# A nanobody against a TubC docking domain: nonpolar patches among charges

A surface that mixes nonpolar side chains with acidic and basic ones poses a chemical problem. A binder has to cover the greasy patches, yet each charge it shields from water needs a compensating partner. The largely helical site considered here is such a surface, and it belongs to a TubC N-terminal docking domain-containing protein from Pseudorhodoferax.

Target sequence: MTADRVCKLVFDAGMTMHADGAELVLKPAAKLTAELRALLVKHKADLLDFIRQADMLTAETLARAMAVCDRHDDSDQAREDMRREVIETPAHLKADLLEHFRQAYPGPGA

Starting nanobody: DVQLVESGGGLVQPGGSLRLSCAASESIPRILRLAWYRQGPGEQRELVAVILVSGVTDYADSVKGRFTISRDNAKNMVYLLMSNLRPEDTAVYYCNRLLRGPWGQGTQVTVSS

Predicted structure:
């Protein structure tokens, strides 16, 4: 089972997951089944690598998202809302989000 | 703040279809992720479907192949088309930004013969 598939299973169970150093942090922990916990233990290193790689996409995605906000002369609150939404995108969806910005709003950050 | 209002629920027979609507008070193309959740009687709220601004969708395993999430940017609307409905789909359905509250009133879907 691939790391992105495991991330999707976590997300489908209604949880968030992020990396904190060498640890996976899941919320809310009450939704974590024994089966899903076993997958997380088995794939921990791959999941950390996958999440870290997905997080590396965030800098470019943020730069592109802020350029869109600039084009529309968005308020400070709208910019902060956009920034938060980019950062909080689940790891298995971060690449798709970046590709959207690259295609829909091409520009210097490409 | 973005206001999201659900509608389109009702009573339907097993095997039937229903389309839920979610109207946003702000431009949906600038909301990166929208989701449908549901909460059945005595159950915790669960994620049903998500749609990104890109058009990419994702579904809970229990609804794959039966439910379709979509969006109409011109109307600031997000939809959930539910087909082949089952009694276990009975729930209050909520539309929200992914991972965030506050929650609206929801719309009741009841699947009963």

Numbering runs sequentially along each chain and follows no antibody scheme. Every structure and effect here comes from comparing computed models, and nothing is measured. Each variant is built on, and compared with, the best design so far, called the reference. Mutations are always in the binder, mostly in its recognition loops, CDR1 to CDR3.

## The CDR1 and CDR2 edges

Problem: Would I31->V in CDR1 disrupt binding to the target?

Solution: No, predicted binding looks undisturbed. Binder I31 only grazes target E85, and valine does the same. The methyl group that is removed apparently contributes little. The starting design remains the reference.

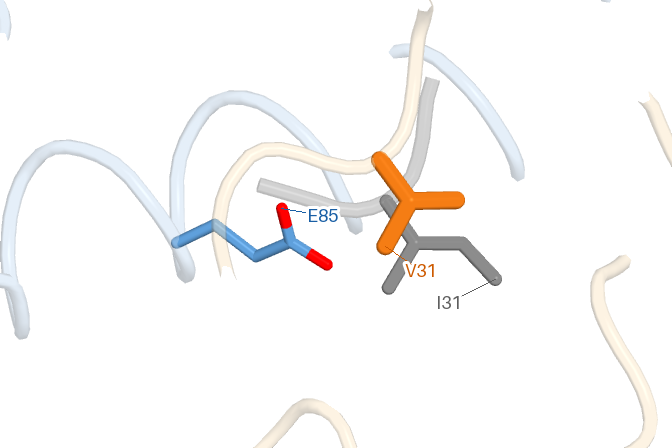
Binder I31->V beside target E85, with the old side chain in gray, the new one in orange and the target in blue. Each close-up shows one of several predicted models, with close polar atoms joined by dashes; only those that persist from model to model count as bonds in the text.

Problem: The CDR2 mutations S54->G, T57->A and D58->S would impair recognition of the target. True?

Solution: Not true; recognition is predicted to improve. Binder D58 forms a salt bridge with target K8, but also lies near the like charge of target D12. Neutral serine only brushes target K8 and H92, and binder D61 takes up a bridge to K8. Relieving repulsion while keeping that lysine paired may explain the gain, although no mutation is tested alone. Binder position 54 loosens its contact with target H100, and position 57 has no steady partner either way. This variant becomes the reference.

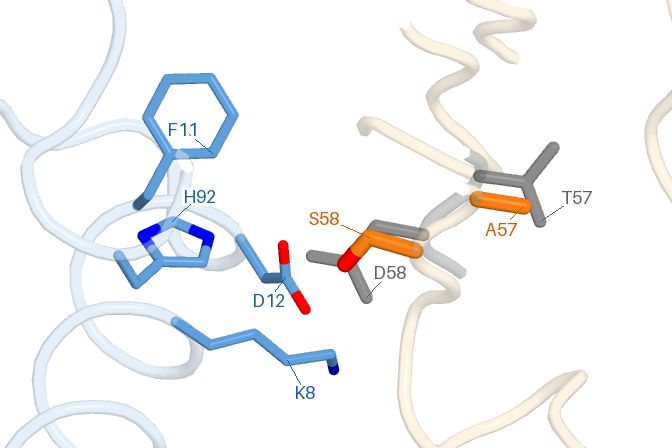
Binder D58->S and T57->A with target K8, F11, D12 and H92.

## CDR1 and the surface around target E85

Problem: Comment on whether L32->F and R33->P in CDR1, with R100->K in CDR3, favour or disfavour binding.

Solution: They strongly disfavour predicted binding, and the model finds no reliable docking arrangement. In the reference, binder L32 nestles against target M82, V86, L97 and F101, and its backbone hydrogen-bonds to target E85. Binder R33 hydrogen-bonds to the backbone of E85. A bulkier ring followed by a rigid proline could upset both packing and loop shape. Lysine keeps the charge of binder R100, near target R84. The reference stands.

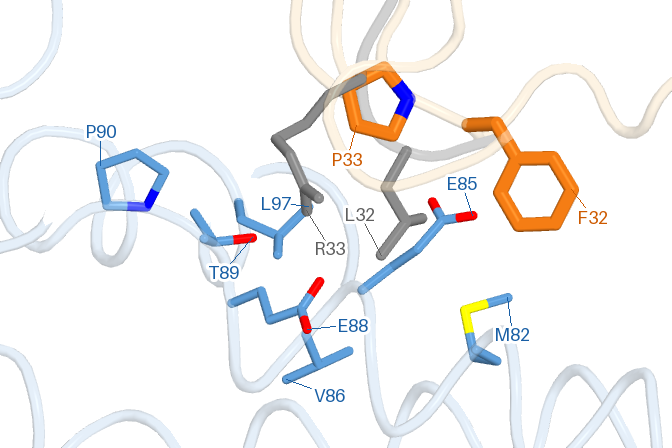
Binder L32->F and R33->P laid onto the reference pose, with target M82, E85, V86, T89 and L97.

Problem: What consequence does I31->Y have for binding?

Solution: Predicted binding becomes much weaker, with no dependable pose. The light contact between binder I31 and target E85 does not explain so large a loss. Since valine is tolerated, the aromatic ring may crowd the site or disturb CDR1 next to binder L32. The mutation is dropped.

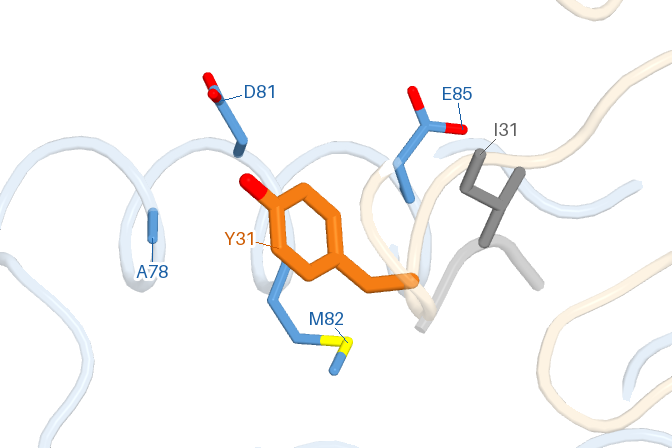
Binder I31->Y with target A78, D81, M82 and E85.

Problem: How would I31->M, V56->R in CDR2 and R100->I change the binder's engagement with the target?

Solution: They weaken predicted engagement, and the pose becomes uncertain. Binder V56 rests against target D96, so arginine might seem a natural partner, just as isoleucine would remove the like charge near target R84. Neither idea produces a net gain alongside a longer side chain at binder position 31. The cause cannot be singled out, and the reference is kept.

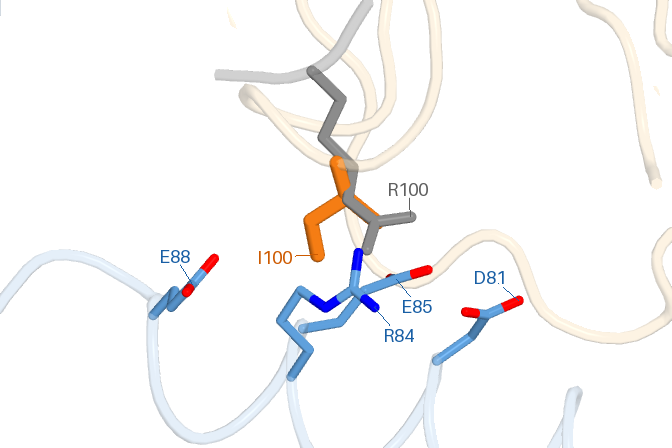
Binder R100->I with target D81, R84, E85 and E88.

Problem: Would I31->V disrupt binding now that the reference carries the CDR2 mutations?

Solution: No, predicted binding again looks about the same. Valine skims target E85 as isoleucine does. Neighbouring binder R30 gains packing against target D74, without a clear benefit. The reference keeps I31.

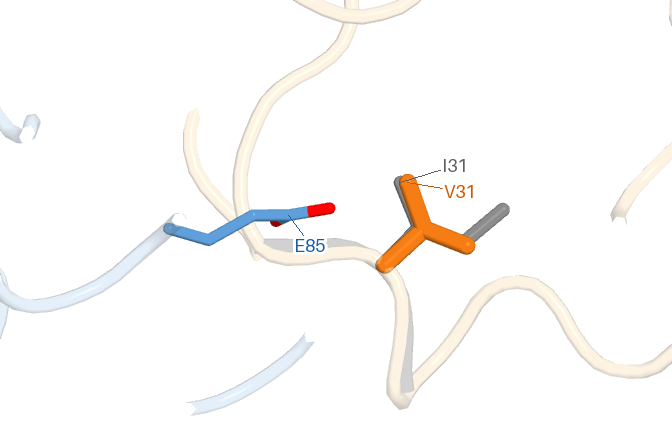
Binder I31->V beside target E85.

Problem: R30->V and L32->P in CDR1, with R97->Q in CDR3, would impair recognition. True?

Solution: True, predicted recognition is severely impaired, and no convincing complex emerges. Binder R30 lies against target H72 and pairs with target D74, while binder R97 pairs with target E85. Neutral replacements cannot make those salt bridges. Proline also shortens the nonpolar reach of position 32 and lacks a backbone NH. These losses may add up, and none of the mutations is retained.

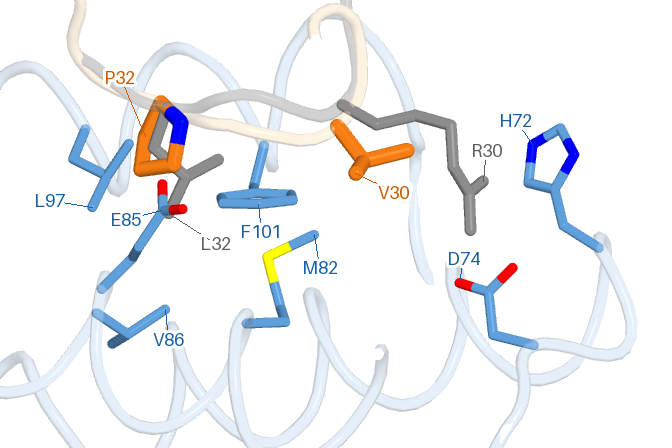
Binder L32->P and R30->V laid onto the reference pose, with target H72, D74, M82, E85, V86 and L97.

## CDR3 and the nonpolar patches

Problem: Comment on whether L52->H in CDR2, with L98->V and L99->Y in CDR3, favours or disfavours binding.

Solution: The combination heavily disfavours predicted binding and leaves the pose unresolved. Binder L52 covers target L93 and D96, binder L98 meets target F11 and P90, and binder L99 also leans on F11. Making these leucines more polar, shorter and bulkier, respectively, plausibly spoils a close nonpolar fit. The reference does not change.

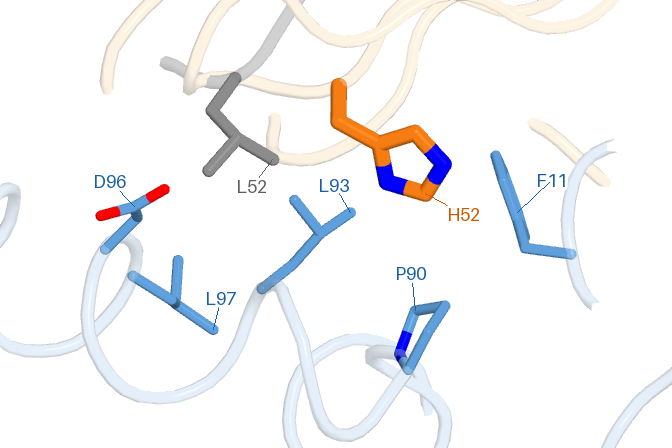
Binder L52->H with target F11, P90, L93, D96 and L97.

Problem: What consequence does G101->E in CDR3 have for binding?

Solution: Predicted binding becomes stronger. Neither glycine nor glutamate touches the target steadily, so the effect is probably indirect, perhaps through the shape or charge balance of CDR3. Binder R33 and R100 gain salt bridges to target E85. Further away, binder D61 loses its bridge to target K8, and binder K64 no longer sits near the like charge of target R5. E101 is carried forward in the new reference.

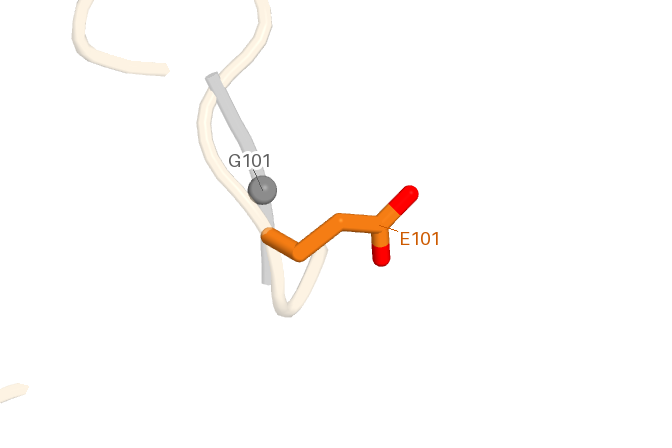
Binder G101->E, with the earlier binder laid onto the new pose and no target residue close enough to draw.

Problem: How would L32->R, G54->W and R100->F change engagement with the target?

Solution: They greatly weaken predicted engagement, and the model cannot place the binder reliably. Arginine brings a charge to the patch of target M82, L97 and F101. Tryptophan adds great bulk where binder G54 just reaches target H100, and phenylalanine cannot keep the bridge from binder R100 to target E85. Any of these could contribute, and the variant is set aside.

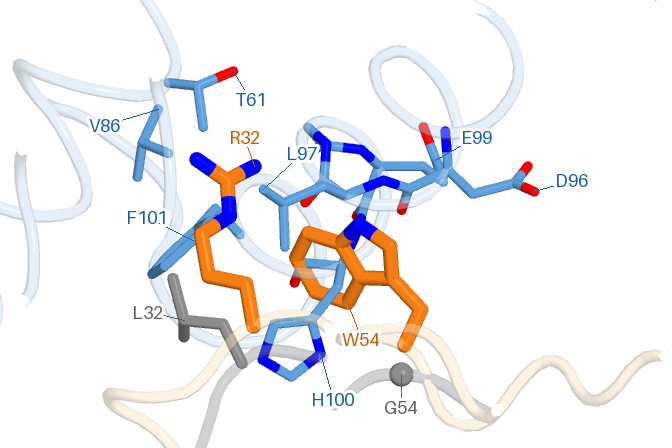
Binder L32->R and G54->W laid onto the reference pose, with target V86, D96, L97, H100 and F101.

Problem: Would L32->P, L98->G and L99->V disrupt binding?

Solution: Yes, predicted binding is badly disrupted. Binder P32 still touches target M82, E85 and L97, but no longer reaches F101. Binder positions 98 and 99 lose steady contact altogether, giving up target F11, P90 and G14, and binder R33 stops packing against E85. New contact between binder V50 and F11 does not make up the difference. Lost nonpolar coverage is the likely cause, and the reference keeps its leucines.

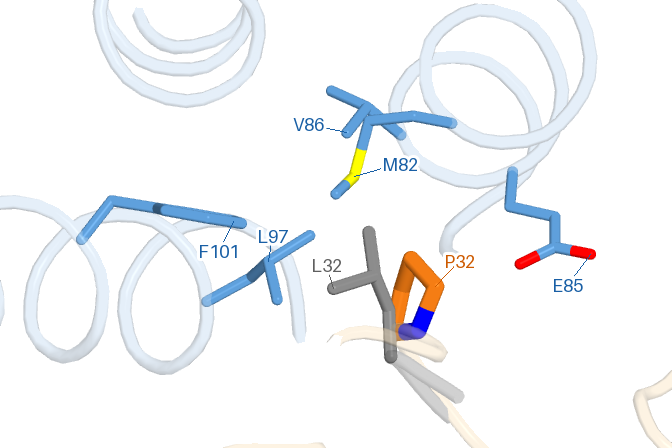
Binder L32->P with target M82, E85, V86, L97 and F101.

## The contacts at target H100 and E85

Problem: V53->L in CDR2 would impair recognition. True?

Solution: True, predicted recognition falls sharply, with no trustworthy pose. Binder V53 sits against target H100. Leucine is also nonpolar, but it is longer and branches further from the backbone, which suggests that shape matters here. Valine stays.

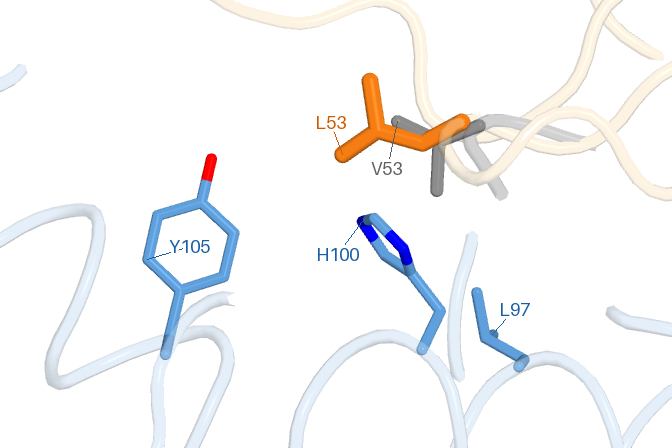
Binder V53->L with target L97, H100 and Y105.

Problem: Comment on whether P29->A and R33->S in CDR1, with R97->I in CDR3, favour or disfavour binding.

Solution: They strongly favour predicted binding, despite removing polar contacts. Binder R33 bridges to target E85 and hydrogen-bonds to its backbone and to target T89, whereas serine only grazes them. Binder R97 bridges to target D81 and E85, whereas isoleucine just brushes E85. Alanine drops the faint contact of binder P29 with target A78. Elsewhere, binder D61 gains bridges to target R5 and K8, while binder R100 lets go of E85 and binder R30 leaves target M82.

Several arginines clustered around one glutamate may cost more in crowding and lost hydration than they return, but the mutations are not separated. This variant becomes the reference.

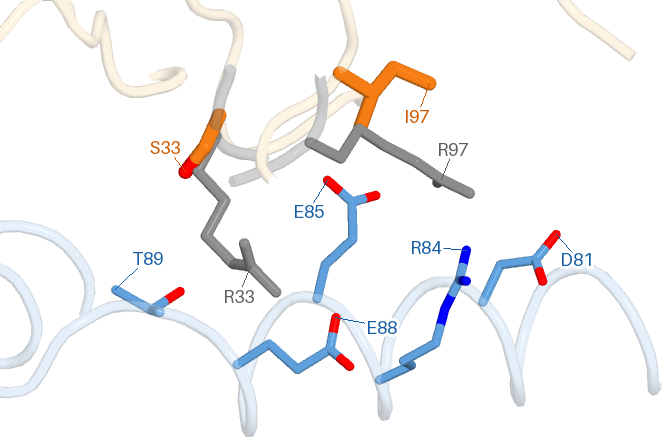
Binder R33->S and R97->I with target D81, R84, E85, E88 and T89.

Problem: What consequence do I31->V, I97->R and L99->N have for binding?

Solution: Essentially none; predicted binding is about the same. Binder R97 regains its bridge to target E85, and V31 keeps a light touch on that residue. Binder N99 gives up target F11, and binder L98 loses target P90. Gains and losses may cancel, or each may be small. Either way, arginine at 97 is tolerated in this setting, so its removal need not explain the preceding gain. The reference is unchanged.

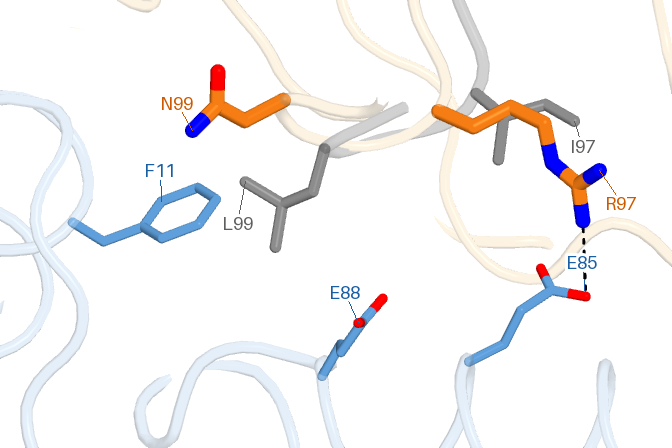
Binder L99->N and I97->R with target F11, E85 and E88.

Problem: How would V53->H change engagement with the target?

Solution: It weakens predicted engagement greatly, leaving no reliable pose. A polar ring replaces the compact valine against target H100. Since nonpolar leucine also fares poorly, size or branching is a likelier explanation than polarity alone. The reference keeps V53.

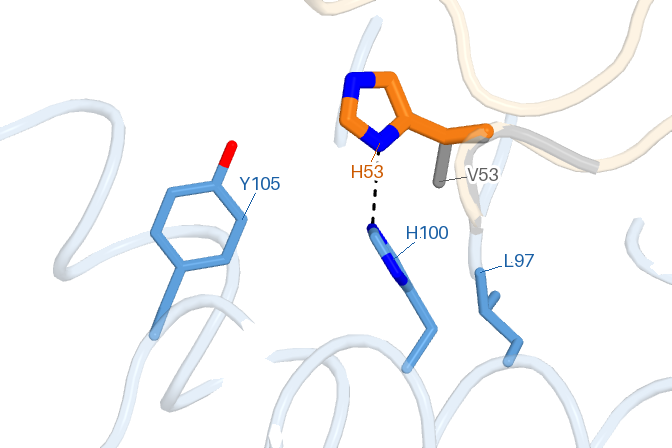
Binder V53->H with target L97, H100 and Y105.

Problem: Would I97->Y disrupt binding?

Solution: Yes, a large loss of binding is predicted. Both side chains make only glancing contact with target E85, so the contacts do not explain it. With isoleucine and the long, flexible arginine both accommodated, a rigid ring may fit poorly at the base of CDR3. I97 is retained.

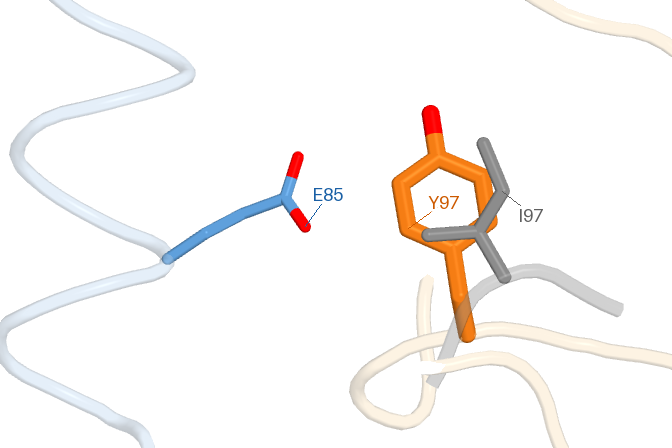
Binder I97->Y beside target E85.

## The loops around the central contacts

Problem: I31->R, G54->S and E101->G would impair recognition. True?

Solution: True, predicted recognition is greatly impaired, and the pose is in doubt. Arginine puts a long, charged side chain where binder I31 skims target E85. The other mutations restore starting residues, one beside target H100 and one at a position without steady contact. The loss fits the earlier benefit of E101 and the poor showing of larger residues at 31, but blame cannot be apportioned. The reference holds.

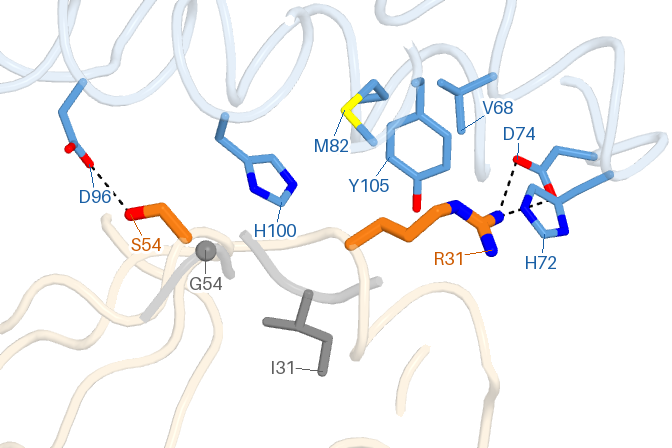
Binder I31->R and G54->S with target V68, H72, D74, M82, D96 and H100.

Problem: Comment on whether L98->S, L99->M and R100->L in CDR3 favour or disfavour binding.

Solution: They markedly disfavour predicted binding, and no well-defined complex results. Small, polar serine is ill suited to replace binder L98 against target F11 and P90, though methionine keeps position 99 nonpolar. Leucine at 100 removes the like charge near target R84, but also forfeits a salt bridge to target E88. The mutations are not kept.

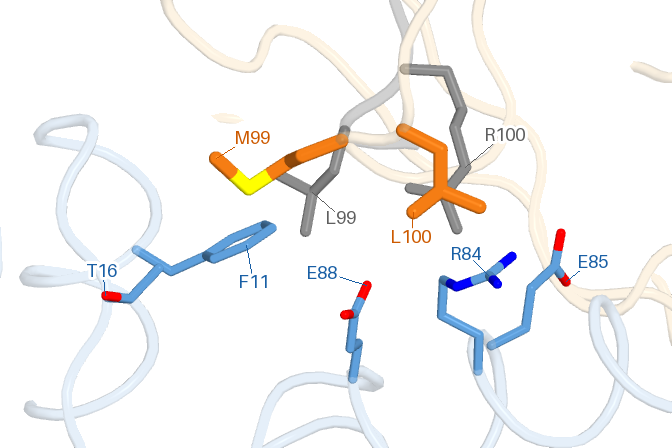
Binder R100->L and L99->M with target F11, T16, R84, E85 and E88.

## What this target asks of a binder

The best design carries P29->A, R33->S, S54->G, T57->A, D58->S, R97->I and G101->E. It has a confidently modelled interface and is predicted to bind far better than the start.

Final nanobody: DVQLVESGGGLVQPGGSLRLSCAASESIARILSLAWYRQGPGEQRELVAVILVGGVASYADSVKGRFTISRDNAKNMVYLLMSNLRPEDTAVYYCNILLREPWGQGTQVTVSS

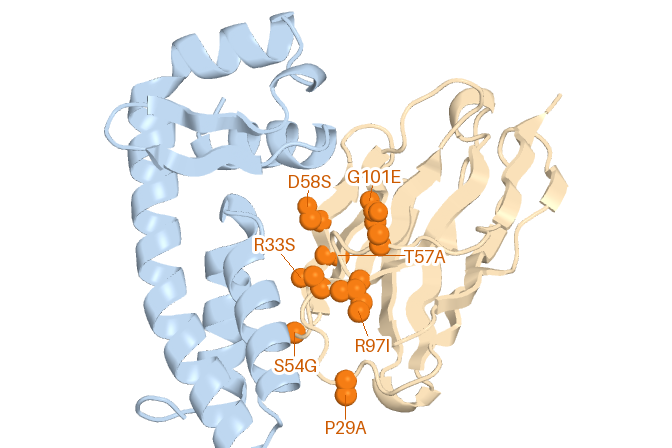
The whole final complex, with the target in pale blue, the binder in pale orange and side chains that differ from the start as orange spheres.

The predictions favour aliphatic side chains at the centre of the interface. Binder L32 covers target M82, V86, L97 and F101, with a backbone hydrogen bond to E85. Binder L52 meets target L93 and D96, and binder V56 also rests on D96. Binder L47, L98 and L99 gather around target F11, though L99 appears replaceable. Every variant altering L32, L52 or L98 fares poorly, always with other mutations present. The evidence is more direct for keeping a compact valine at binder position 53, against target H100.

Around that centre, the models favour well-spaced charge pairs: binder R30 with target D74, binder D61 with target R5 and K8, and binder R100 with target E88. They also favour glutamate at binder position 101, despite its lack of steady contact. Small, neutral residues at 33 and 58 belong to improved combinations, while 31 accepts isoleucine or valine and 97 accepts isoleucine or arginine.

The predictions argue against tyrosine at binder positions 31 and 97, larger side chains at 53, and stripping several packing leucines at once. They give no reason to pile salt bridges onto target E85, since the best design makes none there.